The target was a metal-binding protein from Alphaproteobacteria.

Target sequence: MPRIVICKTCQPAPDADPDPKTDFVDADGFVRQLGTALDQAELPETFEITQVDCMGSCSDPTSVALQGTGRASYLFAGLSAHRDIDDIIATCREYLNAPDGWIEDARGCGRLRFCLKARIPAL

Starting minibinder sequence: GPSEKEEKRAEKLLEAILKSFKGVWASFDPEEKRGAVQVPNDPDGIFIVADSNEEAVALFEEVIKKLQ

Folding the sequences together gives this model.
Amino acid sequence: MPRIVICKTCQPAPDADPDPKTDFVDADGFVRQLGTALDQAELPETFEITQVDCMGSCSDPTSVALQGTGRASYLFAGLSAHRDIDDIIATCREYLNAPDGWIEDARGCGRLRFCLKARIPAL
Amino acid sequence: GPSEKEEKRAEKLLEAILKSFKGVWASFDPEEKRGAVQVPNDPDGIFIVADSNEEAVALFEEVIKKLQ
Repeated sequence: MPRIVICKTCQPAPDADPDPKTDFVDADGFVRQLGTALDQAELPETFEITQVDCMGSCSDPTSVALQGTGRASYLFAGLSAHRDIDDIIATCREYLNAPDGWIEDARGCGRLRFCLKARIPAL
Repeated sequence: GPSEKEEKRAEKLLEAILKSFKGVWASFDPEEKRGAVQVPNDPDGIFIVADSNEEAVALFEEVIKKLQ
């Protein structure tokens, strides 16, 4: 089962824009909104959503990772539940479609195509 | 216009990268005028974002030159 991993210790940026569309959403809120969107998306496989402590990108909140047995792993940073849920879903679809989860043409990943912090080949 | 020419050039170069080389993470957004590439196994080539059409063209040309 592939997995979406959300950092539960990310905090809002010190100079956060007061715009409600970019306001910080904590991990519990992120999980709820993403879970609703995943249920509606009808992806070919079900993603488990997990929360973890810091993944090393706390200066660029919120961090979200993708992983799955036999698939590549990704770390993205600077994501917002207010603007990026649809692009996270699109990236999950690309992840399932790519051999071993190894995405090459990132045009289908929306804003996440510019948010990559790490890409780890499948084992 | 010149920006439109660079946009079309960037799209052609992106297609060439995706067609010709394996393992590269690559994309281009003509509306945001941004490109991005990550080339595996390149000690100087971590994740790179270009923030204009002109920078995306230069980035993609450099990637093609390195991978030929």

All structures and effects on binding were computed rather than measured, and reflect how a structure prediction model judged each interface.

The first design carried K22P, and its predicted engagement of the target intensified. Lys22, in a binder loop, had only grazed target Glu104, and Pro22 did the same, so the contacts did not explain the gain. Proline restricts the backbone and may have steadied the neighbouring Gly23, which formed backbone hydrogen bonds to target Trp102, Glu104 and Arg119. This design became the baseline.

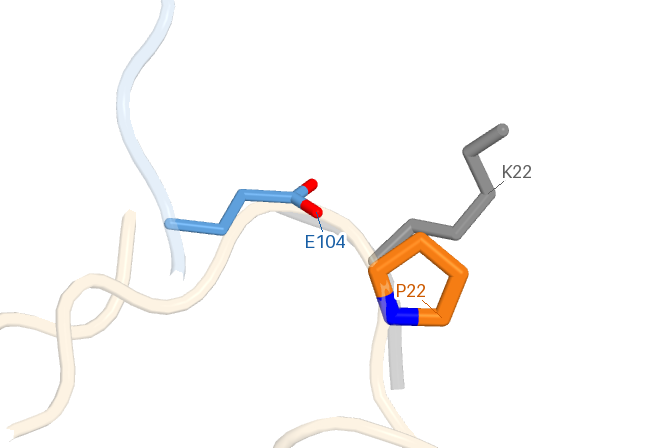
The K22P replacement beside target Glu104, with the old side chain in gray, the new one in orange and the target residue in blue. The close-ups each come from a single predicted structure, whose polar contacts are dashed; a bond that most other predictions lack is treated as absent in the text.

For the binder carrying E15P/L18I/F28L, the modelled association was strongly disfavored relative to the baseline, and no reliable pose emerged. In the binder's first helix, Glu15 had formed a salt bridge with target Arg107 and Leu18 had rested against target Asp105, while Phe28 in the first strand had brushed target Arg107 and Arg113. Proline would both remove the charge and strain the helix, although its effect was not isolated. The baseline was retained.

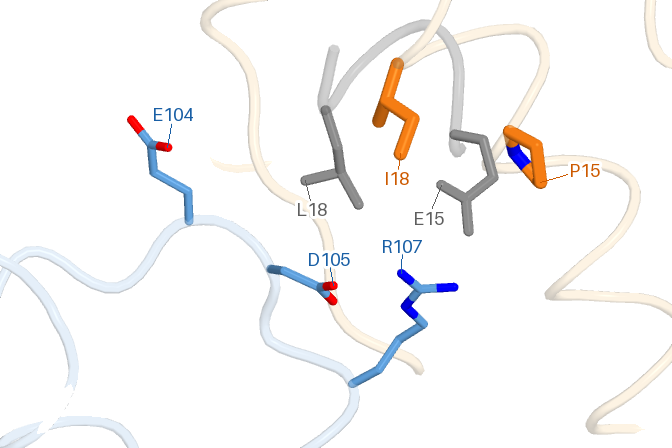
L18I and E15P, laid onto the baseline pose, with target Glu104, Asp105 and Arg107.

Next, Q38D/I46P was examined, and predicted binding was enhanced. Gln38, in the binder's second strand, had lain against target Leu116 and hydrogen-bonded to target Arg119. Asp38 gave up the Leu116 contact but kept the backbone hydrogen bond to Arg119, packed against that residue and formed a salt bridge with it. Loop position 46 had no lasting target contact before or after. The charge pair offered a plausible explanation, though the proline may also have helped by shaping its loop. Both replacements entered the baseline.

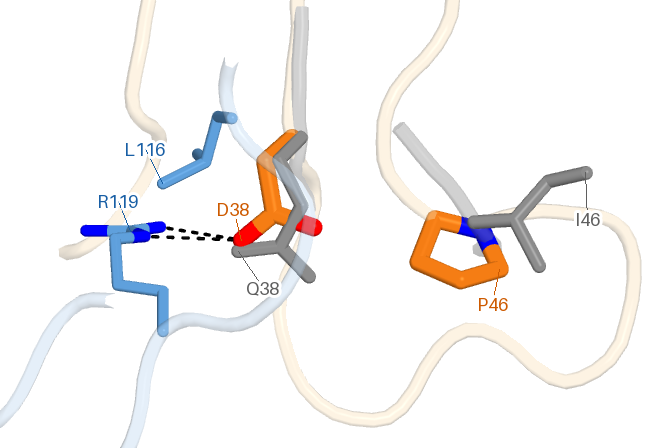
Q38D and I46P, with target Leu116 and Arg119.

Predicted engagement by the P40S variant waned sharply, and the replacement was discarded. Pro40, in a binder loop, had leaned on target Trp102, whereas the serine variant could not be placed with confidence. A proline ring offers an aromatic side chain a nonpolar surface and also stiffens the backbone, and the loss of either property could have been responsible.

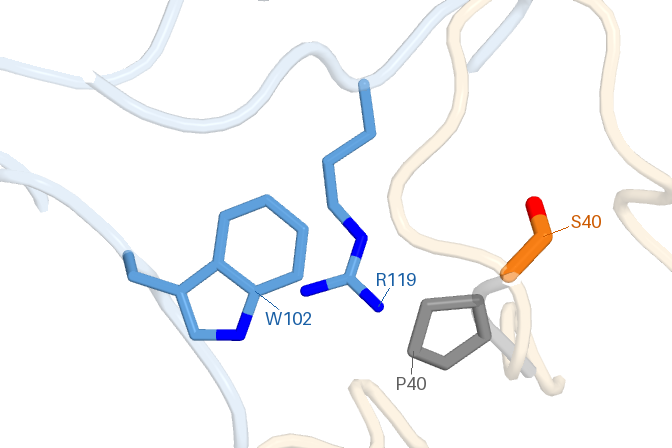
P40S, superimposed on the baseline pose, with target Trp102 and Arg119.

With A26G/F28H/D29Y, the computed association was heavily disfavored, leaving no dependable pose, and the baseline stood. All three positions lay in the binder's first strand. Ala26 had made backbone-to-backbone hydrogen bonds with target Glu104 and Ala106, and Phe28 had been peripheral. Asp29 had contacted target Arg113 and Phe114, forming a salt bridge with the arginine. Glycine may have loosened the strand, and tyrosine could not supply the charge, but the effects were not separable.

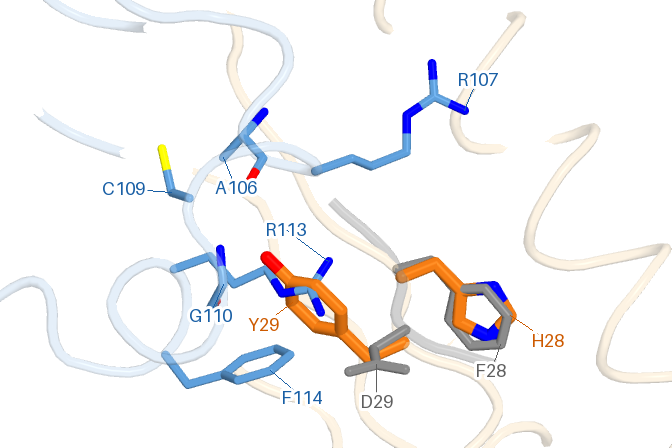
D29Y and F28H, laid onto the baseline pose, with target residues including Arg107, Arg113 and Phe114.

The next design combined L18F/F28L/D29E, which greatly diminished predicted binding and was not kept. Its placement was too uncertain to show what became of the contact between binder Leu18 and target Asp105, or of the light contacts at position 28. Glutamate preserved the charge of binder Asp29, but its extra length may have misaligned the salt bridge to target Arg113. The larger ring at position 18 was another possible cause.

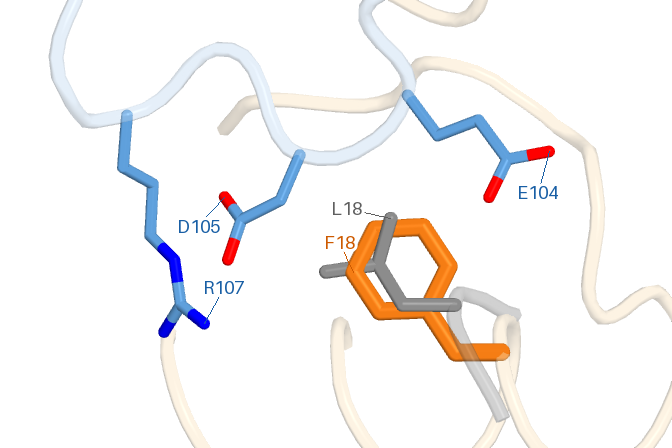
L18F, overlaid on the baseline pose, with target Glu104, Asp105 and Arg107.

Engagement by the L18F/P22A variant was predicted to fall steeply, with no credible pose, so the baseline was unchanged. Binder Pro22 had only skimmed target Glu104, and the starting design had formed an interface without a proline there. Suspicion therefore fell more on phenylalanine, which may have fitted poorly where Leu18 met target Asp105, although L18F was not tested alone.

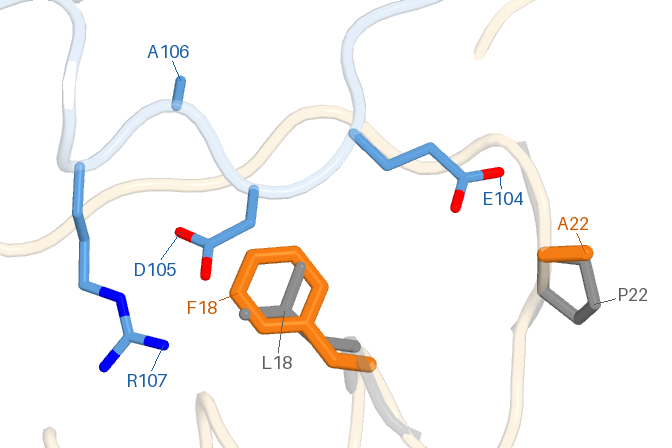
L18F and P22A, laid onto the baseline pose, with target Glu104, Asp105, Ala106 and Arg107.

For the binder carrying L18I/D29E/R34K, the modelled association was far less favorable than for the baseline, and the design was set aside. Leu18 had met target Asp105, Asp29 had paired with target Arg113, and Arg34 in the second strand had lain against target Phe114. The variant had no trustworthy pose. Since each replacement preserved charge or hydrophobic character, side-chain shape and reach appeared to matter at one or more of these positions.

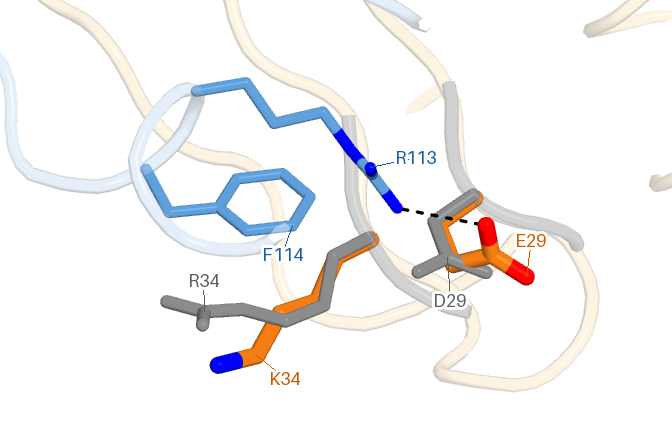
D29E and R34K, with target Arg113 and Phe114.

When S27W was examined, predicted binding was diminished. Ser27, in the binder's first strand, had sat against target Ala106, Arg107 and Arg113. Trp27 kept these neighbours and also reached target Phe114, but binder Trp25 lost its packing against Arg113, and binder Asp29 and Ala36 lost theirs against Phe114. The bulky indole seemed to gain its own contact by displacing others, and serine was retained.

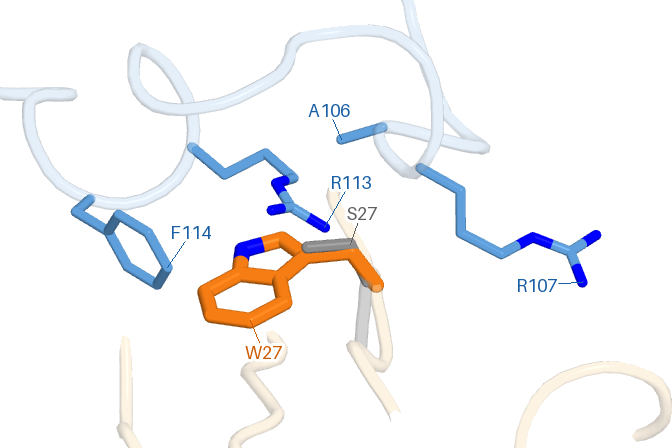
S27W, with target Ala106, Arg107, Arg113 and Phe114.

Computed engagement by the L14R/V49I variant weakened greatly, and neither replacement was adopted. Leu14 in the binder's first helix had packed against target Arg107, and Val49 in the third strand against target Phe114, but the variant could not be positioned reliably. An arginine at position 14 would bring like charges together, while isoleucine might crowd the phenylalanine, and either could have contributed.

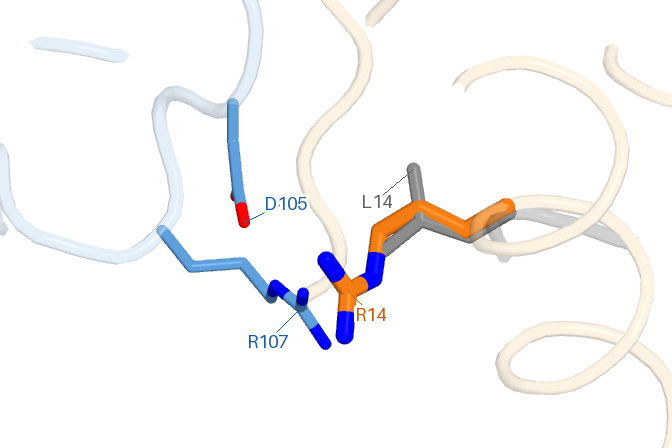
L14R, superimposed on the baseline pose, with target Asp105 and Arg107.

With A26H alone, the predicted association was strongly disfavored, and alanine was kept. No convincing pose remained in place of the one in which binder Ala26 paired with the backbone of target Glu104 and Ala106. Histidine has the same backbone groups, so the likely difficulty was its larger side chain, which may have prevented the two chains from approaching closely enough to hydrogen-bond.

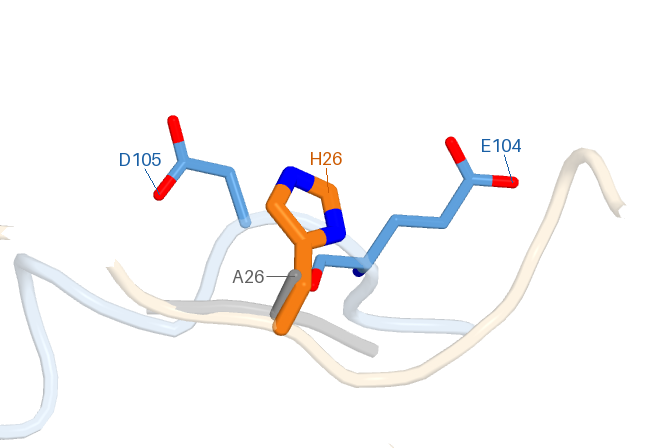
A26H, with target Glu104 and Asp105.

The following design introduced W25F/P40N, which severely reduced modelled binding and was dropped. Trp25, in the binder's first strand, had nestled among target Tyr74, Phe76, Ile103, Ala106, Arg113, Leu116 and Arg119, whereas the variant had no well-defined placement. Phenylalanine would probably fill this largely nonpolar pocket less completely. However, replacing binder Pro40 beside target Trp102 had already been damaging by itself, so the loss could not be assigned to W25F.

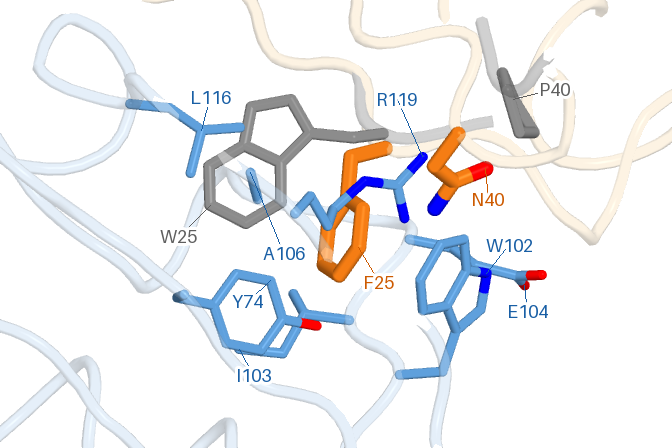
W25F and P40N, laid onto the baseline pose, with target residues including Tyr74, Trp102, Ile103 and Leu116.

Engagement by the F28Y/I48R/A56S variant was predicted to strengthen. Tyr28, like the phenylalanine before it, only brushed target Arg107 and Arg113. Position 48 in the binder's third strand and position 56 in its second helix had no persistent target contact in either form. The contacts thus left the gain unexplained, although an effect on the binder's own fold was possible. All three replacements were carried into the baseline.

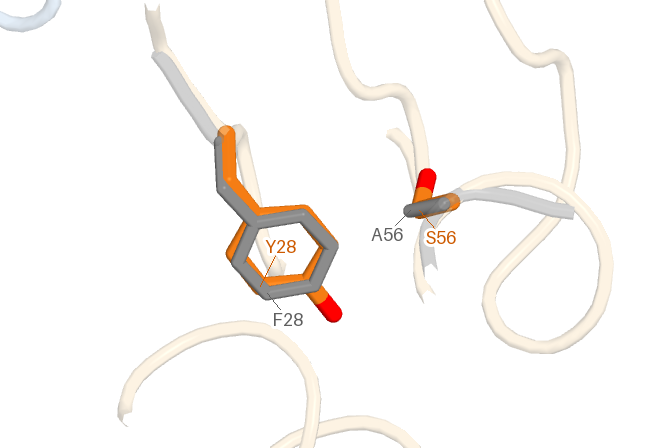
F28Y and A56S, with no target residue near enough to be drawn.

For the binder carrying F47P, the computed association was about on par with the baseline, which was retained. Phe47, in a binder loop, had lain along target Leu116, Lys117, Ala118 and Arg119. The smaller Pro47 reached only Leu116 and Lys117, but binder Pro40, whose contact with target Trp102 had become marginal in the baseline, packed against it again. The loss and the gain may have offset each other.

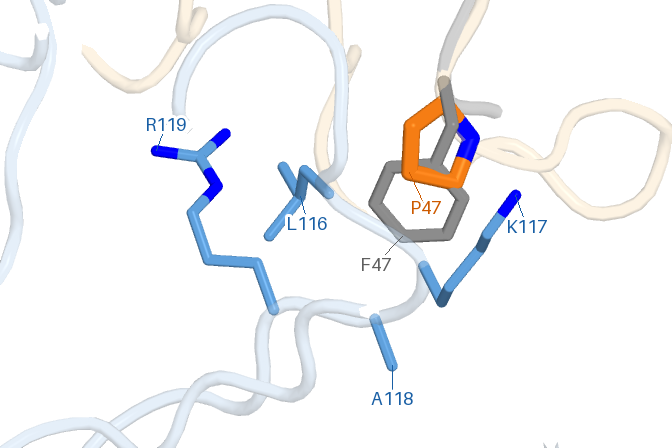
F47P, with target Leu116, Lys117, Ala118 and Arg119.

K12Q was then examined, and predicted binding was essentially unaffected. Neither lysine nor glutamine at this position in the binder's first helix made sustained contact with the target, consistent with a charge that contributed little to the interface. The replacement was not carried forward.

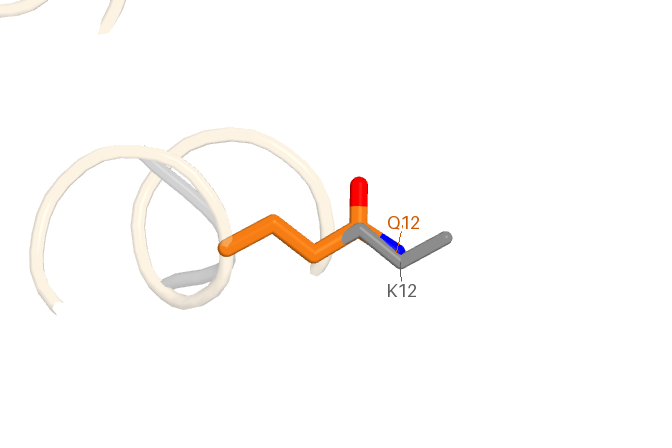
K12Q, with no target residue close enough to be shown.

Modelled engagement by the Y28W/P40L/F47E variant dropped sharply, with no reliable pose, and the baseline stood. Binder Tyr28 had only grazed the target, as had Pro40 near target Trp102 and Arg119, while Phe47 had covered the target stretch from Leu116 to Arg119. Glutamate may have been a poor partner for Leu116 despite the basic residues nearby. The design also removed Pro40, whose backbone constraint may have mattered even when its contact was slight.

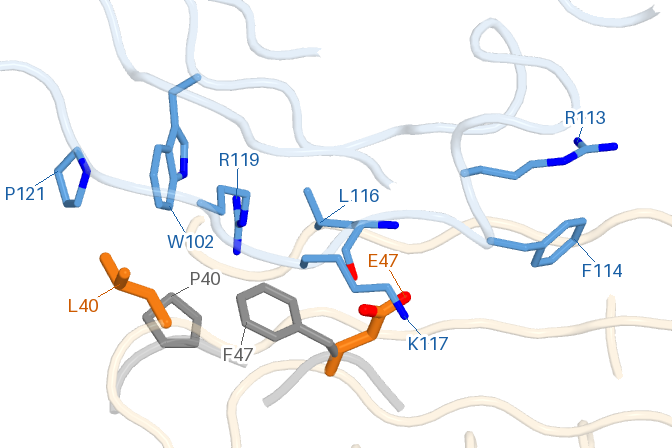
F47E and P40L, overlaid on the baseline pose, with target residues including Trp102, Leu116, Lys117 and Arg119.

With F47P/V63T, the predicted association roughly matched that of the baseline, and neither replacement was kept. Binder Pro47 again held target Leu116 and Lys117 while releasing Ala118 and Arg119, and binder Pro40 again settled against target Trp102. Position 63, in the binder's second helix, had no stable target contact as valine or as the similarly shaped threonine.

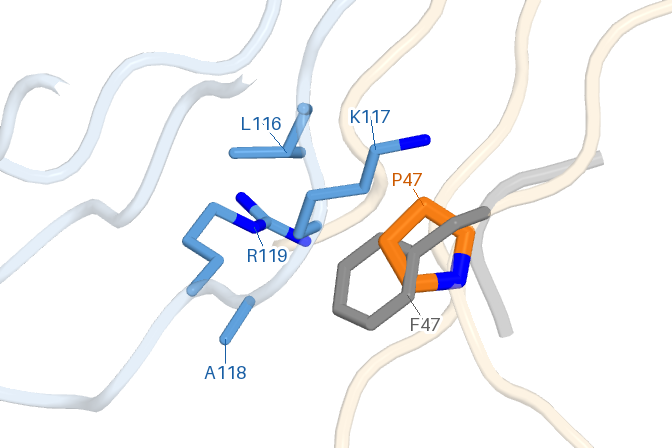
The F47P replacement of this design, with target Leu116, Lys117, Ala118 and Arg119.

Another design combined E7A/S20K/F47P, which left computed binding about the same and did not displace the baseline. Positions 7 and 20, in the binder's first helix, made no consistent target contact before or after, which probably explained their tolerance of altered charge. Pro47 brought the same exchange as before, with less coverage of target Ala118 and Arg119 and renewed packing of binder Pro40 against target Trp102.

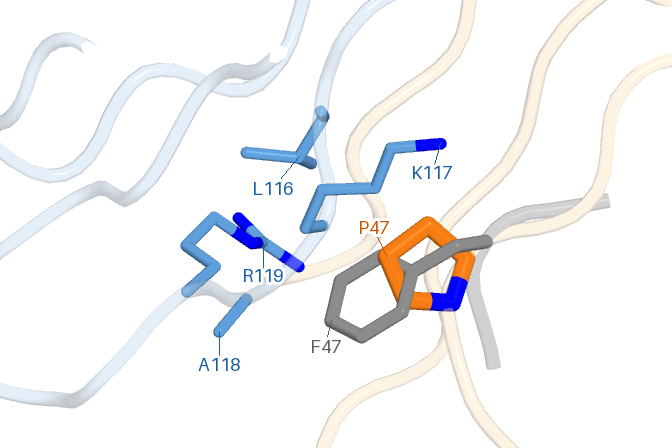
F47P beside the target segment from Leu116 to Arg119.

Predicted engagement by the D29Q variant waned greatly, and aspartate was retained. Binder Asp29 had contacted target Phe114 and formed a salt bridge with target Arg113. Gln29 instead lay in faint contact with target Asp60 and Lys117, and binder Asp38 lost its packing against target Arg119, suggesting that the binder had shifted. This single replacement implied that the short, charged aspartate helped to fix the pose, in keeping with the losses in designs that included tyrosine or glutamate here.

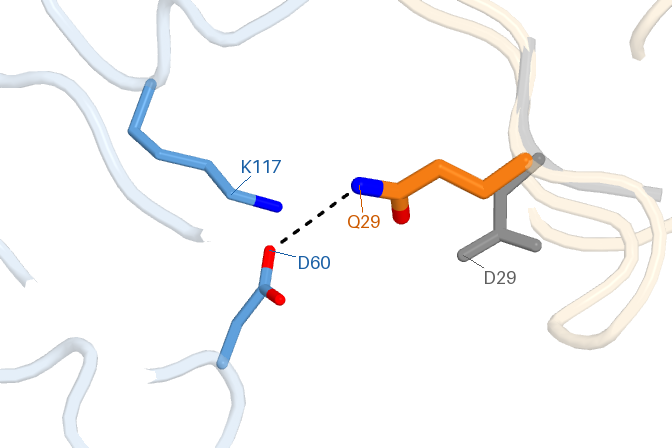
D29Q, with the baseline binder laid onto the new pose, beside target Asp60 and Lys117.

The best design overall carried K22P/F28Y/Q38D/I46P/I48R/A56S. Its interface was modelled with confidence, and its predicted binding was far better than that of the starting design.

Final sequence: GPSEKEEKRAEKLLEAILKSFPGVWASYDPEEKRGAVDVPNDPDGPFRVADSNEESVALFEEVIKKLQ

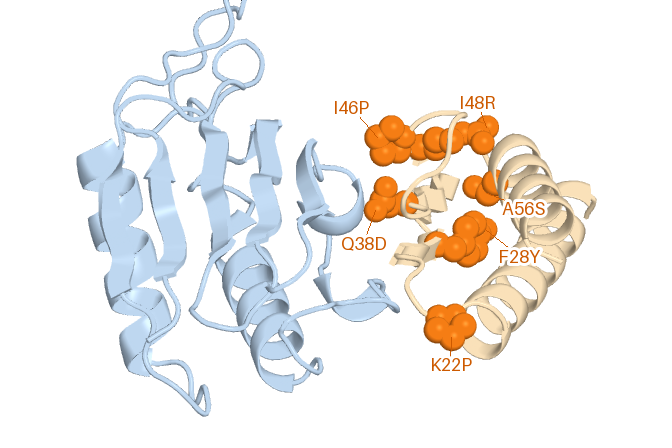
The whole final complex, with the target in pale blue, the binder in pale orange and the side chains that differ from the start as orange spheres.

Taken together, the predictions favored a binder whose first strand lay close against the target, with Gly23 and Ala26 supplying backbone hydrogen bonds and the large aromatic Trp25 filling the pocket around target Tyr74, Phe76, Ile103 and Leu116. Small side chains were preferred at binder positions 26 and 27. Acidic residues met the target's arginines, with binder Glu15 paired to Arg107, Asp29 to Arg113 and Asp38 to Arg119, although only Asp29 was tested alone. Around this core, binder Leu14 and Leu18 rested on target Arg107 and Asp105, and binder Arg34, Ala36 and Val49 provided a packing surface for target Phe114. Proline was favored at binder loop positions 22 and 40, while position 47 accepted either phenylalanine or proline as a nonpolar partner for target Leu116.

The predictions argued most directly against adding bulk at binder positions 26 and 27, exchanging Asp29 for a neutral amide, or giving up Pro40. Designs that altered Leu14, Glu15, Leu18, Trp25, Arg34 or Val49, or placed an acid at position 47, also fared poorly, but always with several replacements at once, so these cautions were less certain. Helix positions without target contact, namely 7, 12, 20 and 63, tolerated the replacements tried but offered no predicted gain.